Substitutions in a nanobody directed at Strongyloides ubiquitin-related modifier 1 homolog

The target, ubiquitin-related modifier 1 homolog from Strongyloides, has the sequence: MEVELQFGGGVEMIFNNQKSIKINLDNNKKWTVKDILEWLLENLMKDCETPEIFIVNGNVRPGILVLINDCDWEILDGVNTVINNNDVITFISTLHGG

The starting binder, a 124-residue nanobody, has the sequence: QVQLVESGGGLVQTGDSLRLSCAASGRTLSNDNVGWFRQAPGKERELVAAIYPGLVEPYYADFAKGRFTISRDNAKNMLYLRMSSLKPEDTAVYYCAARESKGLLTSEKNVDYWGQGTQVTVSS

The predicted pose of the binder on its target:
């Protein structure tokens, strides 16, 4: 199962400034966004000293916008949204000055 | 005992192509994060390209995009770097690298195994 992850607003700094990464996931299980966040922590973010700038307690940090195929995940099932082959998940930090 | 042995370096002219090979022994690279680093005279080692088993596409540094291709032959336990459109600034010692953990190859500090390097010299 291939999933494209897109990063913006500074989140890409965790991933060597890559704005888009395609990952291969095991087809033998159902993947939610929560499962993908755990996968990121164990794989690509293993050396990240400050993972909380992106992922906190199985969810994204407050202020990170999450889109699934360009649809705000809050319209779907949020962190429990099921991800399918060729889905695109976008994570954008929306840090705004006052 | 793990050994990585690079070969295929040499003296070439600007615009030439060259293929580097890395033979691994003592460990199977198929599940490792693997890549190529280079070190130009007076500079630190820098990542050129990497293959991560969980990612669909290899990583390439900006200077390598469109000119270099990393590939792996798991059956032969080999890692390759095909370099095309070579420039004098590509002159460096090229190192094969492997990391057995799941982290990225973002710096030389995260590498578990190094080869001894192969010299690539590109004349104008």
């Amino acid at each position: 199962m291939e999933v494209e992850l897109q990063f913006g607003g500074g989140v890409e700094m965790i991933f060597n400034n890559q704005k888009s990464i395609k990952i291969n996931l095991d087809n033998n299980k159902k993947w939610t966004v929560k499962d993908i966040l755990e996968w990121l922590l164990e794989n690509l973010m293993k050396d990240c000293e400050t993972p909380e700038i992106f992922i906190v307690n199985g969810n994204v940090r407050p202020g990170i916008l999450v889109l699934i195929n360009d649809c705000d995940w809050e319209i779907l099932d949020g962190v429990n949204t099921v991800i399918n082959n060729n889905d695109v998940i976008t994570f954008i930090s929306t840090l705004h000055g006052g | 005992q793990v050994q990585l042995v690079e070969s295929g370096g040499g003296l070439v002219q600007t615009g030439d192509s060259l293929r580097l090979s890395c033979a691994a022994s003592g460990r199977t690279l198929s599940n490792d994060n693997v890549g190529w680093f280079r070190q130009a005279p007076g500079k630190e080692r820098e990542l050129v390209a990497a293959i991560y088993p969980g990612l669909v596409e290899p990583y390439y540094a900006d200077f390598a995009k469109g000119r270099f291709t990393i590939s792996r032959d798991n059956a032969k336990n080999m890692l390759y770097l095909r370099m095309s459109s070579l420039k004098p600034e590509d002159t460096a010692v090229y190192y094969c690298a492997a990391r057995e953990s799941k982290g990225l190859l973002t710096s030389e500090k995260n590498v578990d195994y190094w080869g001894q390097g192969t010299q690539v010299t590109v004349s104008s």

The site on the target spans strand residues Glu2 and Ile21 to Asn24, helical residues including Trp39, Asn43 and Leu44, and loop residues Phe15, Asn16, Gln18, Lys46 and Asp47. The binder's CDR2 loop pairs with a strand through backbone hydrogen bonds, while CDR3 meets the helical surface and the loop that follows it. Numbering is sequential along each chain and follows no antibody scheme. All structures and effects described are computed predictions, and real binding may differ.

With asparagine in place of Lys102 and glutamate in place of Gly103, both in CDR3, predicted affinity falls far below that of the starting design. The lysine originally rests against target Asn43, and the glycine grazes target Asn43, Lys46 and Asp47. The variant cannot be placed reliably on the target, and the two effects cannot be separated.

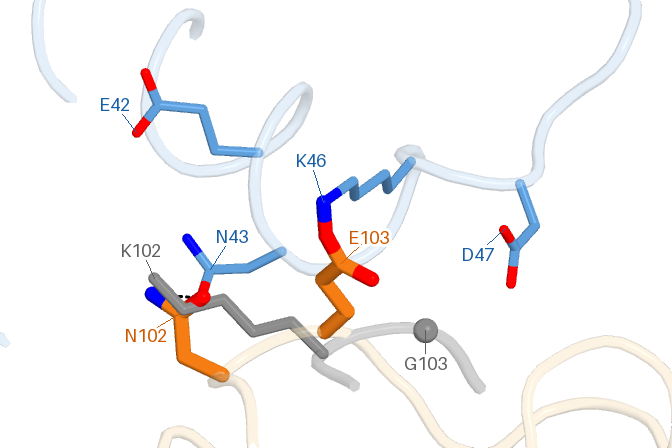
Asparagine for Lys102 and glutamate for Gly103, with old side chains in gray, new ones in orange and target Glu42, Asn43, Lys46 and Asp47 in blue. Only one of the repeated predictions is pictured each time, with dashes for its possible hydrogen bonds; the text follows the consensus of the predictions, so the two can differ.

The binder carrying threonine in place of Asn110, in CDR3, roughly matches the starting design in predicted binding. Either small polar side chain only brushes target Asp47, and asparagine stays.

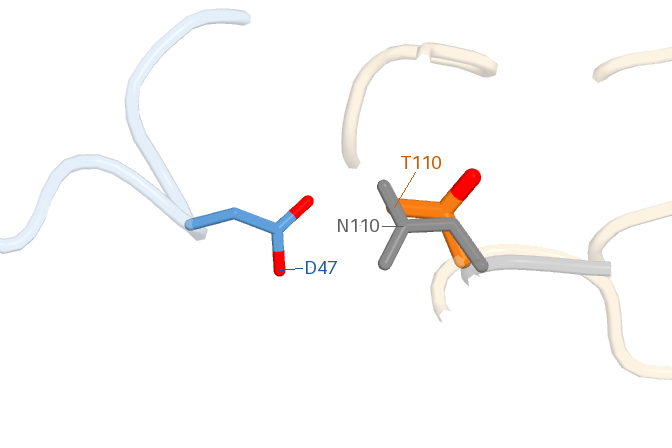
Threonine for Asn110, with target Asp47.

Histidine in place of Gly54, in CDR2, is computed to be about neutral. It preserves the backbone hydrogen bond with target Asn24 and adds packing against target Trp39, but the added contact brings no clear benefit and the substitution is not kept.

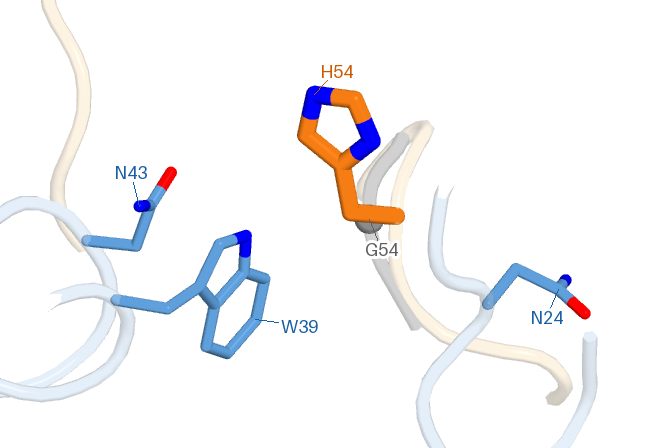
Histidine for Gly54, with target Asn24, Trp39 and Asn43.

Set against the starting design, glutamate in place of Lys102 gives worse predicted binding. It still lies against target Asn43 and even forms a salt bridge with target Lys46, so the contacts do not explain the loss. Added negative charge near the target's Glu42 and Asp47 is one possible cost.

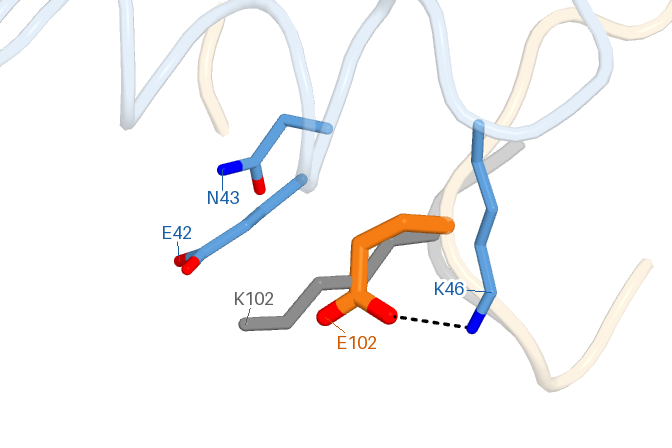
Glutamate for Lys102, with target Glu42, Asn43 and Lys46.

With phenylalanine in place of Leu104, in CDR3, predicted affinity increases. Leucine packs against target Leu44, whereas the larger ring also reaches target Phe15, probably filling this hydrophobic patch more completely. Binder Val56 gains contact with target Asn24 and binder Lys102 a hydrogen bond to target Asn43, while binder Leu55 loses contact with target Ile23. This variant becomes the best design so far.

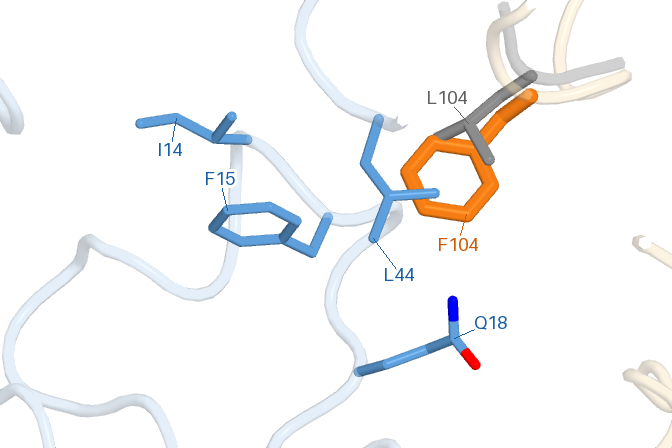
Phenylalanine for Leu104, with target Ile14, Phe15, Gln18 and Leu44.

The binder carrying leucine in place of Gly103 is predicted to underperform the best design so far by a wide margin. Glycine skims target Asn43 and Asp47; with leucine, no dependable binding arrangement emerges. The loop may lack room for a side chain here, or need a backbone shape that favors glycine.

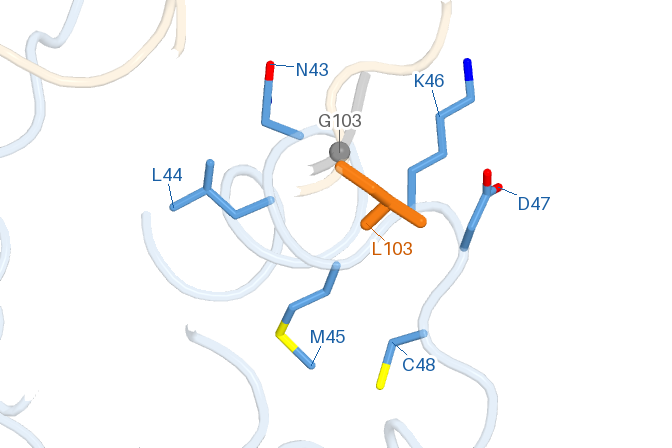
Leucine for Gly103, with target residues Asn43 to Cys48.

Introduced together, arginine in place of Glu57 in CDR2 and tyrosine in place of Arg99 in CDR3 are a large setback for modelled binding. The original residues form salt bridges with target Lys22 and Asp47, respectively, and the variant's position on the target is uncertain. Both complementary charges are removed, so neither substitution can be blamed alone.

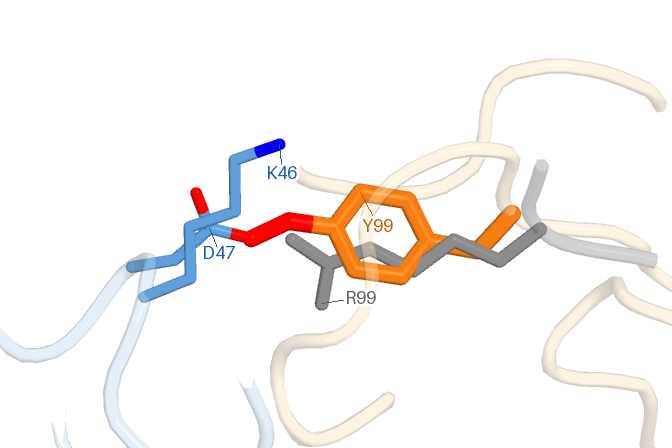
Tyrosine for Arg99, with target Lys46 and Asp47.

Compared with the best design so far, glutamine in place of Asn110 gives about equivalent predicted binding. The longer amide turns a marginal contact with target Asp47 into a hydrogen bond, which perhaps only replaces bonds to water. Asparagine is retained.

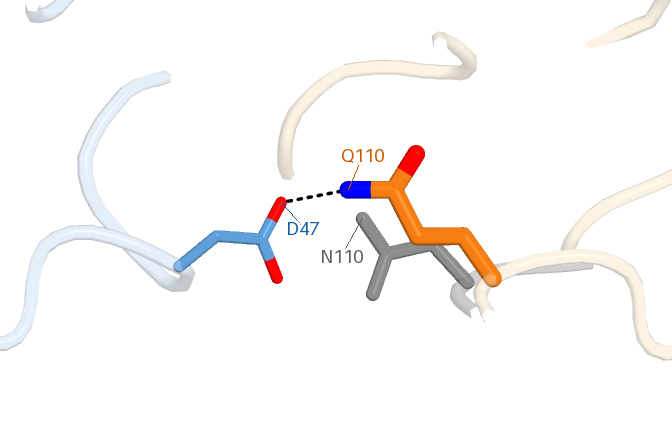
Glutamine for Asn110, with target Asp47.

With methionine in place of Gly54 and glycine in place of Leu55, expected affinity drops sharply. These CDR2 positions had supplied a backbone hydrogen bond to target Asn24 and packing against target Leu44, and the variant has no trustworthy placement. Losing the hydrophobic leucine is a plausible cause, though methionine may contribute.

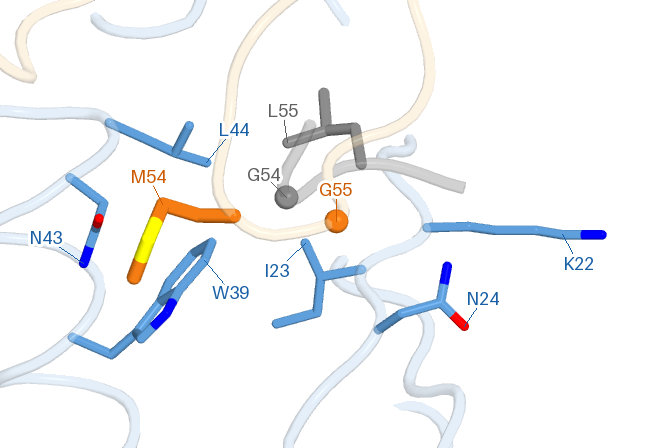
Methionine for Gly54 and glycine for Leu55, with target Ile23, Asn24, Trp39 and Leu44.

The binder carrying serine in place of Glu57 and leucine in place of Phe104 falls far short of the best design so far in predicted binding. Serine gives up the salt bridge to target Lys22 and finds no lasting contact. Leucine keeps target Leu44 but loses Phe15, and the neighboring contact changes that accompanied phenylalanine are reversed. Both substitutions may contribute.

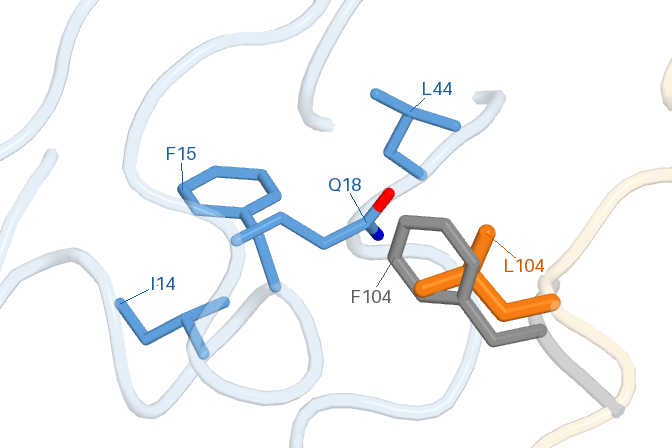
Leucine for Phe104, with target Ile14, Phe15, Gln18 and Leu44.

Introduced together into CDR2, aspartate in place of Glu57 and isoleucine in place of Tyr59 improve predicted binding. The shorter acid keeps its charge but scarcely reaches target Lys22, so that salt bridge appears dispensable. Isoleucine packs against target Gln18 as tyrosine did. Binder Phe104 gains contact with target Asn16, while binder Val56 loses target Ile23 and Asn24. These mixed changes do not clearly explain the gain, and both substitutions are carried forward.

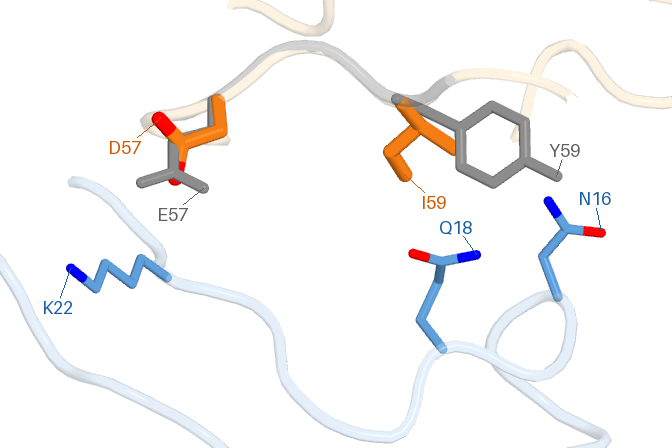
Aspartate for Glu57 and isoleucine for Tyr59, with target Asn16, Gln18 and Lys22.

Against this updated design, leucine in place of Phe104 alone gives worse computed binding. Contact with target Leu44 survives, but packing against target Phe15 and Asn16 disappears. Hydrogen bonds now present from binder Gly103 to target Asn43 and from binder Asn110 to target Asp47 also go, suggesting that the ring helps seat CDR3.

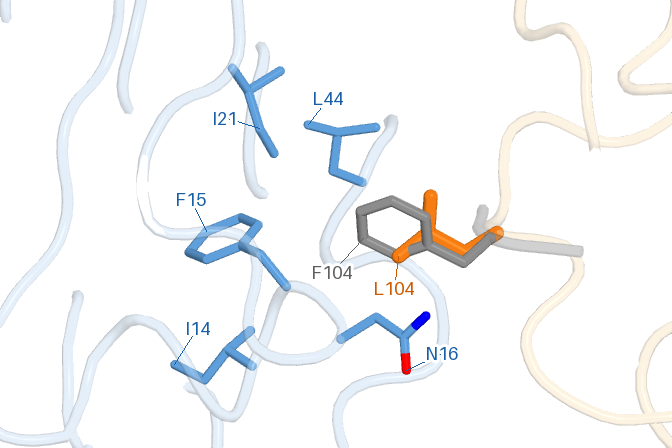
Leucine for Phe104, with target Phe15, Asn16, Ile21 and Leu44.

With glutamate in place of Ser101, in CDR3, predicted affinity is roughly maintained. Serine lightly touches target Lys46, and glutamate makes no persistent contact despite its complementary charge. The position seems peripheral, and serine stays.

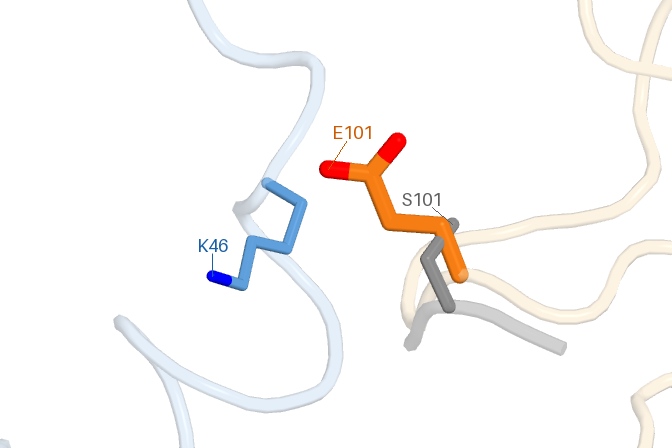
Glutamate for Ser101, with target Lys46.

The binder carrying glutamate in place of Gly103 is expected to bind far less well than the best design so far. Glycine makes a backbone hydrogen bond with target Asn43, whereas glutamate loses it and brings negative charge close to target Asp47. Repulsion probably matters, but the similar result with leucine suggests a more general need for glycine.

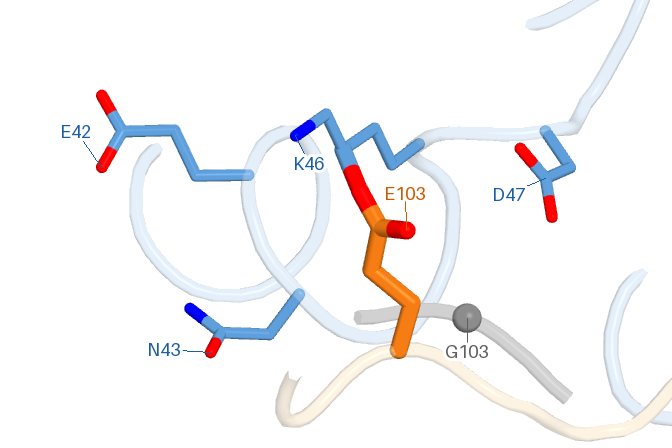
Glutamate for Gly103, with target Glu42, Asn43, Lys46 and Asp47.

Arginine in place of Ile59 is a setback for predicted binding. It retains packing against target Gln18 and adds a hydrogen bond to it, yet binder Phe104 loses target Asn16 and binder Asn110 loses its bond to target Asp47. The long, charged side chain may gain locally at the expense of the fit of CDR3.

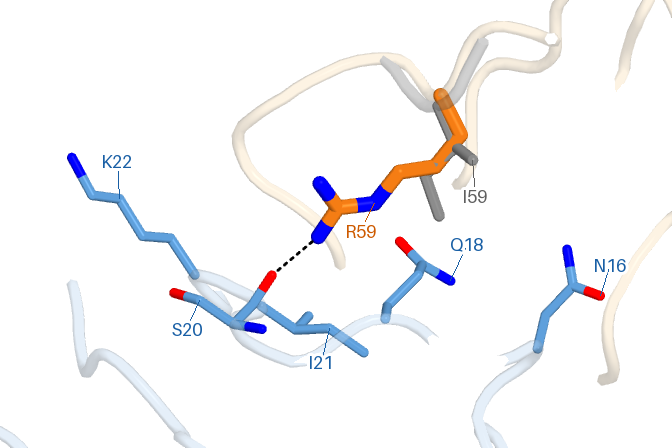
Arginine for Ile59, with target Asn16, Gln18 and Lys22.

Relative to the best design so far, proline in place of Ile59 gives much worse modelled binding. Contact with target Gln18 becomes marginal, and binder Gly103, Phe104 and Asn110 lose their respective interactions with target Asn43, Asn16 and Asp47, although binder Val56 regains target Ile23. Proline restricts the backbone and lacks an amide hydrogen, so it may distort this part of the nanobody.

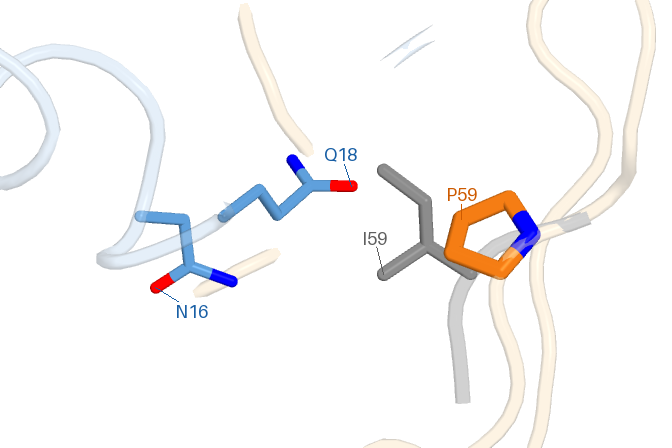
Proline for Ile59, with target Asn16 and Gln18.

With valine in place of Gly54, predicted affinity increases, and the substitution is kept. The backbone hydrogen bond with target Asn24 persists, and the new side chain lies against target Trp39. Histidine reached the same residue without benefit in an earlier background, so a compact, nonpolar group may suit this spot better.

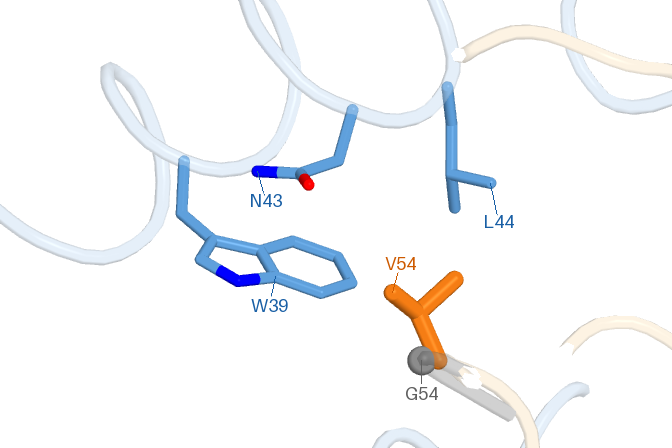
Valine for Gly54, with target Trp39, Asn43 and Leu44.

The best design overall combines Val54, Asp57, Ile59 and Phe104. Its interface is modelled with confidence, and it is predicted to bind far better than the starting design. Its sequence is: QVQLVESGGGLVQTGDSLRLSCAASGRTLSNDNVGWFRQAPGKERELVAAIYPVLVDPIYADFAKGRFTISRDNAKNMLYLRMSSLKPEDTAVYYCAARESKGFLTSEKNVDYWGQGTQVTVSS

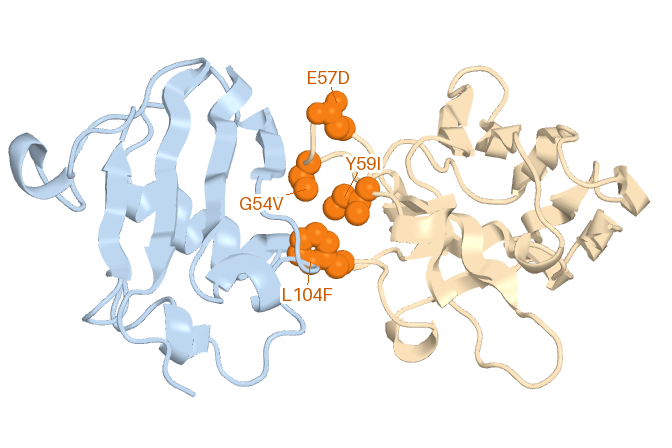
The final complex, with the target in pale blue, the binder in pale orange and side chains that differ from the start as orange spheres.

For this target, the predictions favor backbone hydrogen bonds supported by hydrophobic packing. In CDR2, binder positions 54 and 56 pair with the backbone of target Asn24 and Lys22. Valine at 54 covers target Trp39, leucine at 55 meets target Ile21, Ile23 and Leu44, and isoleucine at 59, favored together with aspartate at 57, rests against target Gln18. In CDR3, the predictions favor an aromatic ring at 104 against target Phe15, Asn16 and Leu44, with lysine at 102 and glycine at 103 beside target Asn43. Binder Arg99 keeps its salt bridge to target Asp47, though its contribution is never isolated.

The predictions disfavor bulky or acidic side chains at binder position 103, glutamate at 102, leucine at 104, and proline or arginine at 59. Paired substitutions also suggest caution in removing binder Leu55, Arg99 or the acid at 57. An extra hydrogen bond or salt bridge is not enough by itself to improve predicted binding.